# How a minibinder fits a PadR-family protein

The starting design is a helical minibinder of 91 residues that rests its second and fourth helices against a largely helical surface. The stretch between them, including helix 3, reaches toward a target loop. The target is a transcription regulator PadR N-terminal domain-containing protein.

Target sequence: MLDTVVLRVLCDGDNYGFGIMQHLMSRLGDDGAVLKGSTVYPLLHRLEDRGYVESYWRSGKRGTDRKYYRITKAGRACLTQRKKDWRQVARIVRRLVLSH

Starting design: SLSFKEKEIRAIKAIIAQLKKILANPKAPPAVREVAQNDLEDVQEILKAVESGKDDKGDAGDTEAEKQAKIDFLKEMLIFYKIYELAINAQ

Modelled complex:
């Protein structure tokens, strides 16, 4: 669930860990706080270990480098499958709430 | 009384226990099992990070309101996974 959100953000472009957090905060407001550093970085590490994202260093002119992440082809396929699984789960839960 | 970190760890452990209960349920459909297994691994990695005490830059300077919002979100996740199990058993 939460790692799927991280994958979805990276579909909008390569980003670094703090940039991902800012992206979520801008879209979700205070609710995006759940995906702060103690949450987002473990998810990125797990996604990288599974080959769904890869990291690279982006050199600034005279600043320190930042570690950027980009979604891989395998990550895009994973995201597609997880959207399907999540829709199935959502349908099951909706039936419980809306059934008589 | 529990500190914020103790409340956070307790809530994460409760989510892990609920996800394991879903995975032990013989009525769980394959798609539900895949979602639950992935979420269990995610939450276990988050627990490791929280228990180690290593805070990333994003957590620095959290207000009391932001801390409470995180606890509330974790409690909502737990409720969601409990509804998951109810839905599985109702099929």
């Amino acid at each position: 669930m939460l790692d799927t959100v991280v994958l979805r953000v990276l579909c909008d472009g390569d980003n670094y860990g703090f940039g991902i957090m800012q992206h979520l905060m801008s879209r979700l407001g205070d609710d995006g706080a759940v995906l702060k550093g103690s949450t987002v970085y473990p998810l990125l590490h797990r996604l990288e270990d599974r080959g769904y994202v890869e990291s690279y260093w982006r050199s600034g002119k005279r600043g320190t480098d930042r570690k950027y992440y980009r979604i891989t082809k395998a990550g895009r396929a994973c995201l597609t499958q997880r959207k399907k699984d999540w829709r199935q789960v959502a349908r099951i839960v909706r039936r419980l709430v809306l059934s008589h | 009384s529990l500190s914020f970190k103790e409340k956070e760890i307790r809530a994460i452990k409760a989510i892990i226990a609920q996800l394991k209960k879903i995975l032990a349920n013989p009525k769980a459909p394959p798609a539900v099992r895949e979602v639950a297994q992935n979420d269990l691994e995610d939450v276990q990695e988050i627990l490791k990070a929280v228990e180690s005490g290593k805070d990333d830059k994003g957590d620095a300077g959290d207000t009391e309101a932001e801390k409470q919002a995180k606890i509330d979100f974790l409690k909502e996740m737990l409720i969601f996974y409990k509804i998951y199990e109810l839905a599985i058993n109702a099929q």

Binder helix 2 runs past target D3, L43 and R46, while helix 4 meets target W86, V89 and I92. The target loop spans K36 to T39.

All structures and outcomes here are computer predictions, and none is measured. Each candidate is compared with its parent, the best design up to that point, and every swap is in the binder.

## The helices and the target loop

What happens with E to K at position 34 together with A to E at position 87?

The candidate is a poorer predicted binder. In the parent, E34 only grazes target D85, while A87 lies against target I92 and L96. The candidate has no reliable modelled pose. A charge beside those hydrophobic residues may be costly, but the effects of the swaps cannot be separated.

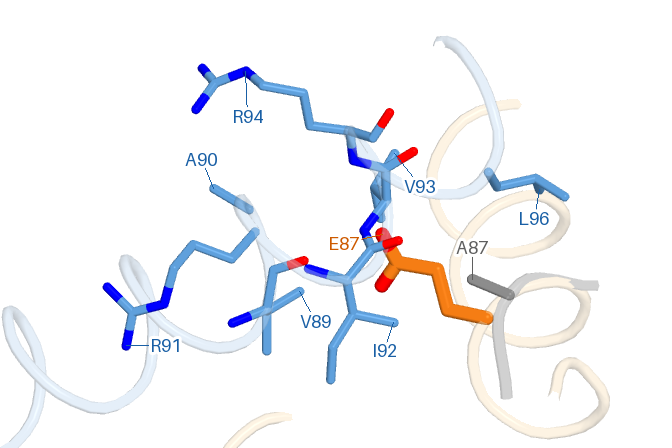
A to E at position 87, overlaid on the parent's pose, with the old side chain gray, the new one orange and target residues, including I92 and L96, blue. These views use one predicted model apiece and draw its polar contacts as dashes; the text counts only contacts that most of the models share.

How does D to W at position 62 fare?

It is predicted to weaken binding greatly. Binder D62, in a loop, forms a salt bridge with target K36, and with tryptophan the binder cannot be placed with confidence. The bulky, rigid ring may fit badly beside the target loop.

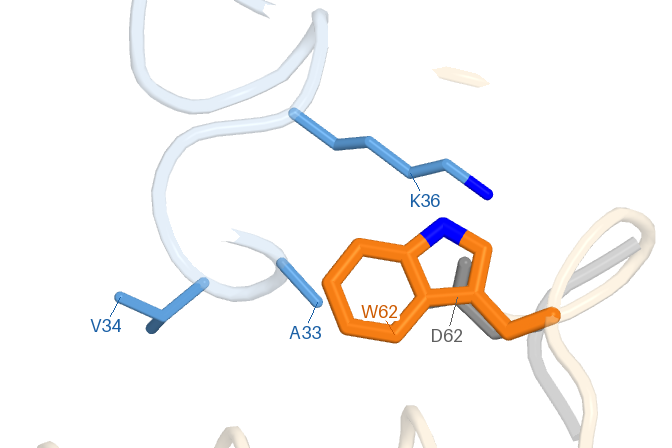
D to W at position 62, near target A33, V34 and K36.

What does K to L at position 70 do?

It makes a far poorer predicted binder. K70 on binder helix 4 donates a hydrogen bond to target S38, and the candidate's pose is uncertain. Leucine is shorter and has no polar tip, which probably leaves it unable to engage the loop's oxygen atoms.

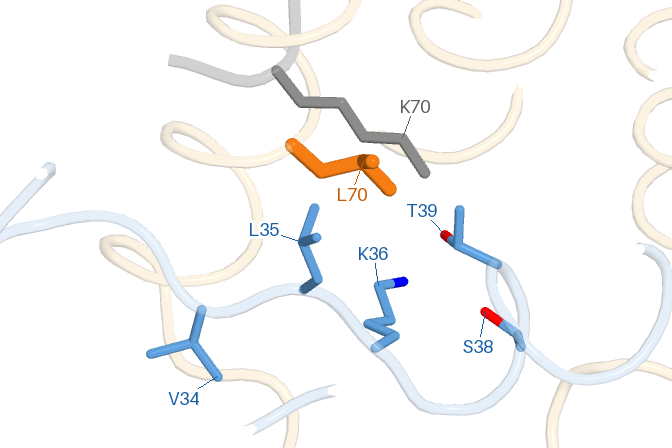
K to L at position 70, with target V34, K36, S38 and T39.

And D to Q at position 42?

Predicted binding weakens. Binder D42 on helix 2 touches target D3 and L43 and pairs with the positive charge of target R46. Glutamine would relieve the like-charge contact with target D3, yet no dependable pose emerges, suggesting that the salt bridge outweighs the repulsion.

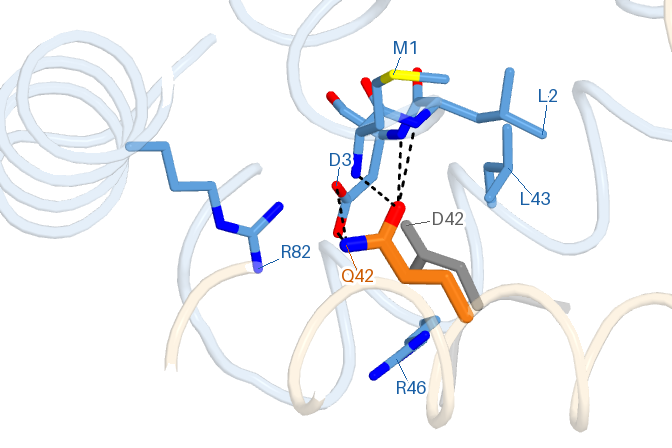
D to Q at position 42, among target D3, L43 and R46.

What comes of D to L at position 56?

Predicted binding is about the same, so the parent stays. On binder helix 3, D56 lies against target G37 and Y41. Leucine touches target S38 instead, and binder E41 stops packing against target R46. This position seems to tolerate trading one contact for another.

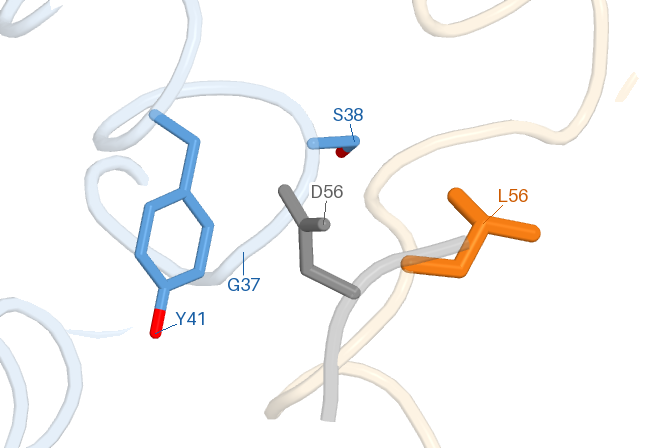
D to L at position 56, beside target G37, S38 and Y41.

## Along helix 2

How does A to E at position 31 turn out?

This candidate is a much poorer predicted binder. The binder's small alanine sits against target Q88, whereas glutamate leaves the pose unresolved. The longer side chain may be crowded here, and its charge may be repelled by nearby target D85.

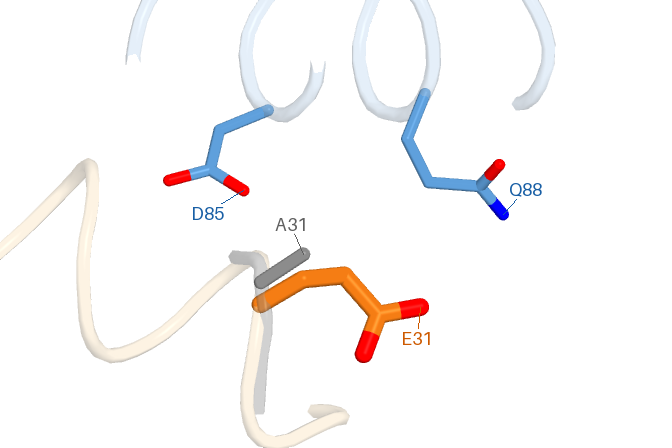
A to E at position 31, overlaid on the parent's pose, with target D85 and Q88.

What about V to R at position 35?

The swap is predicted to weaken binding. Binder V35 nestles among target D85, W86 and V89. Arginine could in principle pair with the aspartate, but the candidate has no trustworthy pose. The site probably suits a compact hydrophobic group better than a long, charged one.

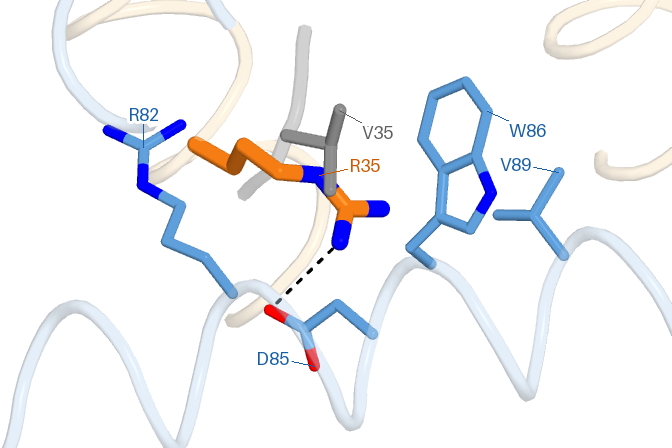
V to R at position 35, facing target R82, D85, W86 and V89.

What follows from E to V at position 45?

The result is a better predicted binder, which becomes the parent. Glutamate only brushes target P42 and R46, while valine packs against both. Its branched hydrocarbon likely suits the proline ring and the nonpolar stem of the arginine. A like-charge approach between binder D39 and target D3 also disappears.

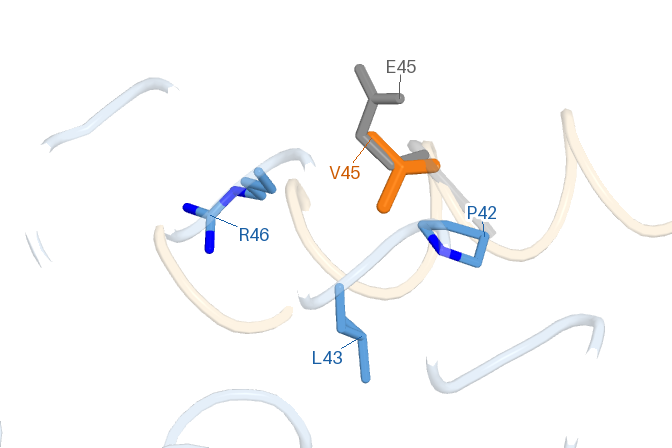
E to V at position 45, with target P42, L43 and R46.

## Helix 4 and the binder's loops

What is the effect of F to I at position 80?

It is predicted to weaken binding. F80 on binder helix 4 rests against target W86, but isoleucine finds no lasting contact, and binder D62 also stops packing against target K36. The aromatic ring presumably supplies reach and surface that isoleucine lacks.

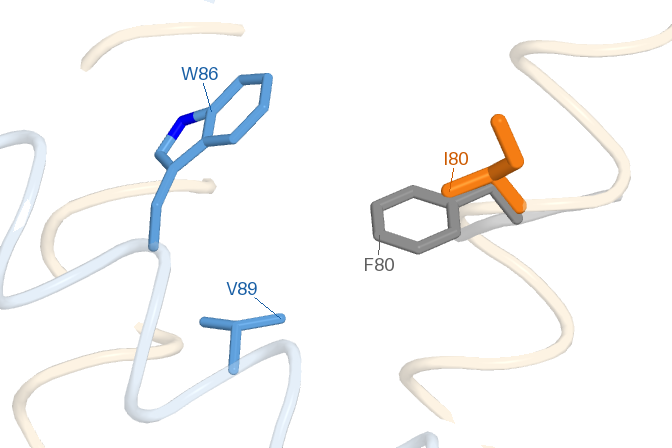
F to I at position 80, opposite target W86 and V89.

How does D to Q at position 55 compare?

It leaves predicted binding essentially unchanged and is not kept. Binder loop residue D55 skims target G37, S38, Y41 and P42, and glutamine holds no consistent contact. Binder D59 and K70 lose their hydrogen bonds to target S38, which suggests those particular bonds are dispensable.

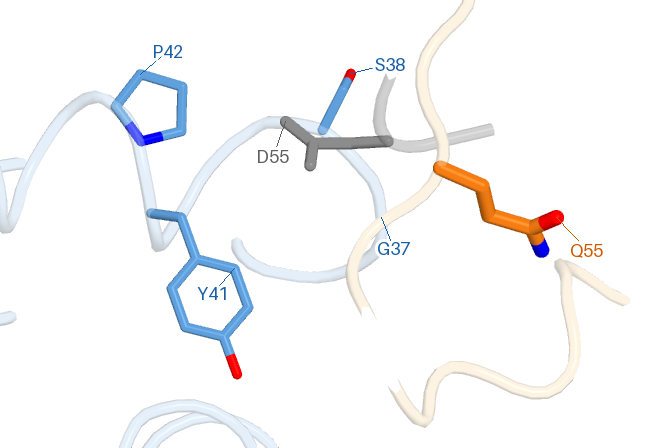
D to Q at position 55, near target G37, S38, Y41 and P42.

Where does E to W at position 66 lead?

It gives a poorer predicted binder. On binder helix 4, both side chains touch target M25 and A33, but only glutamate forms a salt bridge with target K36. That attraction may outweigh the repulsion from nearby target D30. The hydrogen bonds to target S38 also go, as does binder Y84's contact with target V93.

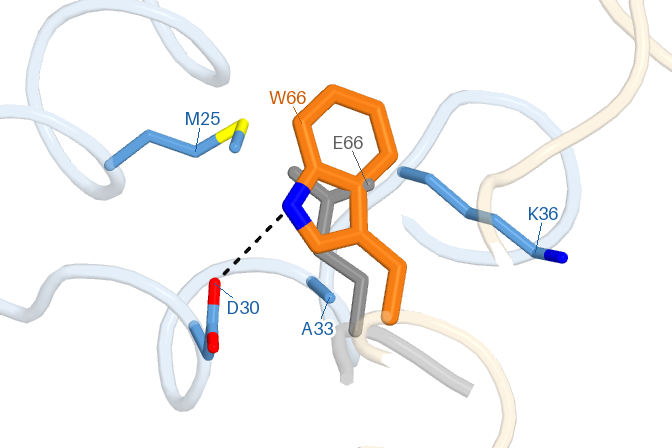
E to W at position 66, among target M25, D30, A33 and K36.

And Q to I at position 91?

Binding is predicted to weaken. Q91, at the binder's C terminus, has no persistent contact with the target, and the isoleucine candidate cannot be reliably positioned. The contacts do not explain this result.

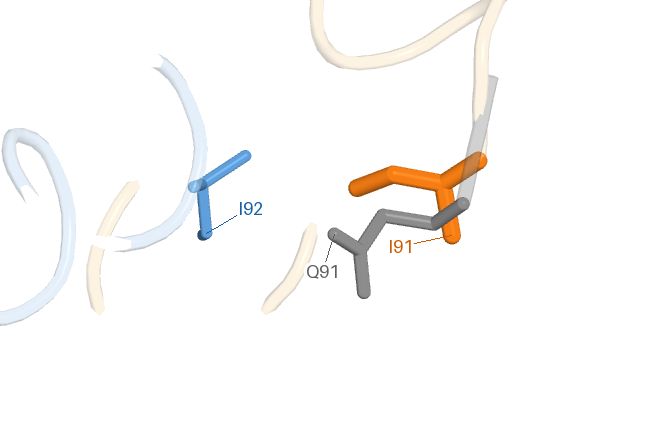
Q to I at position 91, with target I92.

What happens with D to M at position 62?

The swap is predicted to strengthen binding greatly and is carried forward. Methionine gives up the salt bridge with target K36 but still lies against that lysine. Binder K70 now hydrogen-bonds to the backbone of target K36 instead of target S38, and binder A49 gains contact with that serine. Binder D59 loses its hydrogen bonds to target G37 and S38.

Evidently position 62 does not need a charge. A slim, flexible side chain may let this region settle against the target loop in a way that tryptophan cannot.

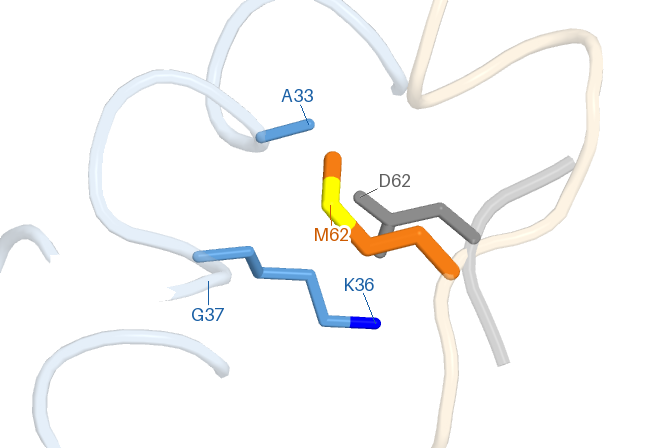
D to M at position 62, beside target A33, K36 and G37.

What does D to Y at position 55 do?

This candidate is a better predicted binder and takes over as parent. Aspartate scarcely reaches target S38, whereas tyrosine lies against target S38, Y41 and P42. Its broad ring probably covers surface that neither aspartate nor glutamine could. Binder D59 also gains contact with target F18, and the backbone of binder G61 hydrogen-bonds to target K36.

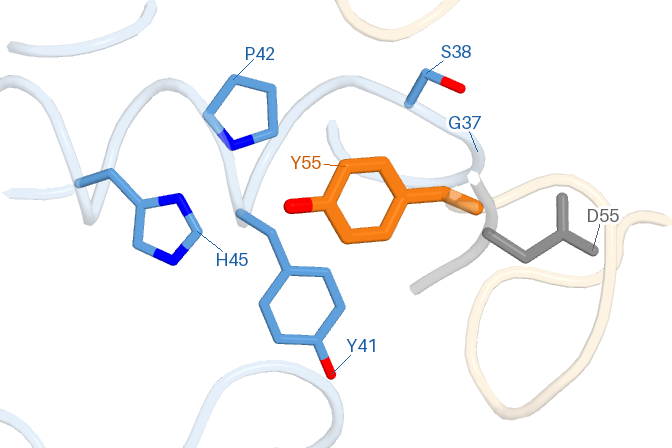
D to Y at position 55, with target S38, Y41 and P42.

## Helix 3 and the long helices

How does D to N at position 59 fare?

It is a poorer predicted binder than its parent. D59 on binder helix 3 touches target F18, while asparagine only grazes target G37 and S38. The bond from binder G61 to target K36 is lost too. Since the side chains are similar in size, the charge may help position this segment.

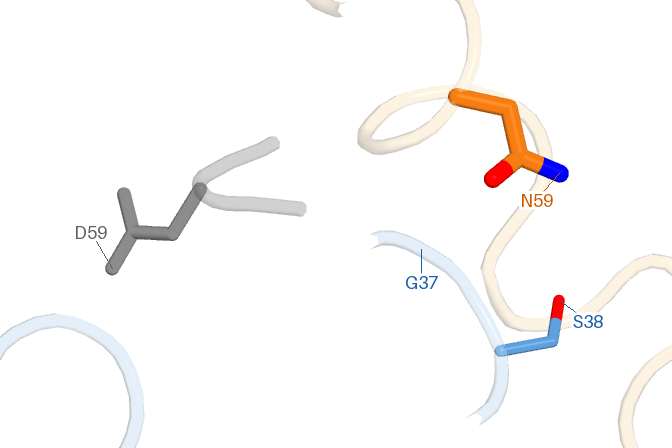
D to N at position 59, with the parent overlaid on the candidate's pose, near target G37 and S38.

What comes of V to Y at position 43 together with Y to L at position 84?

The pair is predicted to strengthen binding, and both swaps are kept. On binder helix 2, V43 has no regular target contact, while Y43 reaches target L2. On helix 4, Y84 touches target W86 and V89, while L84 touches target V89 and V93.

Binder F73 gains contact with target M1, and binder F80 with target V89 and V93, although binder I83 and A87 lose touch with target V93. The hydrophobic surfaces may mesh better overall, but neither swap can be credited alone.

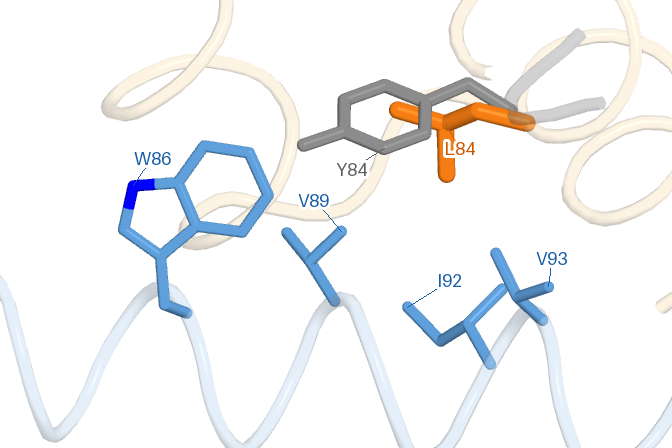
Y to L at position 84, facing target W86, V89, I92 and V93.

## The whole interface

That candidate is the best overall and a far better predicted binder than the start. It carries Y43, V45, Y55, M62 and L84, and its interface is modelled with confidence.

Final design: SLSFKEKEIRAIKAIIAQLKKILANPKAPPAVREVAQNDLEDYQVILKAVESGKYDKGDAGMTEAEKQAKIDFLKEMLIFYKILELAINAQ

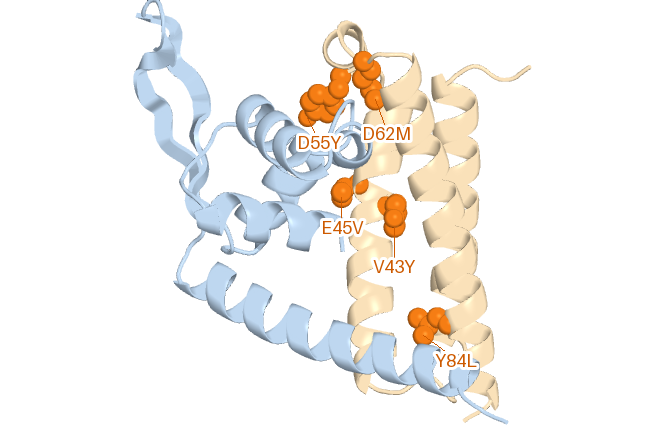
The final complex, with the target pale blue, the binder pale orange and side chains that differ from the start as orange spheres.

On binder helix 2, the predictions favor small A31, compact hydrophobic V35 and V45, and acidic D42 facing target R46. Binder N38 and E41 add polar contacts there, though neither is varied. Around the target loop, they favor aromatic Y55, flexible M62, acidic D59 and E66, and the long hydrogen-bond donor K70.

Against the target's hydrophobic face from W86 to L96, they favor aromatic F80 on the binder. Support for binder A87, and for L84 with Y43, comes only from paired swaps. The predictions argue against long charged side chains at binder positions 31 and 35, tryptophan at 62 or 66, isoleucine at 80 or 91, and the neutral replacements tried at 42, 59 and 70.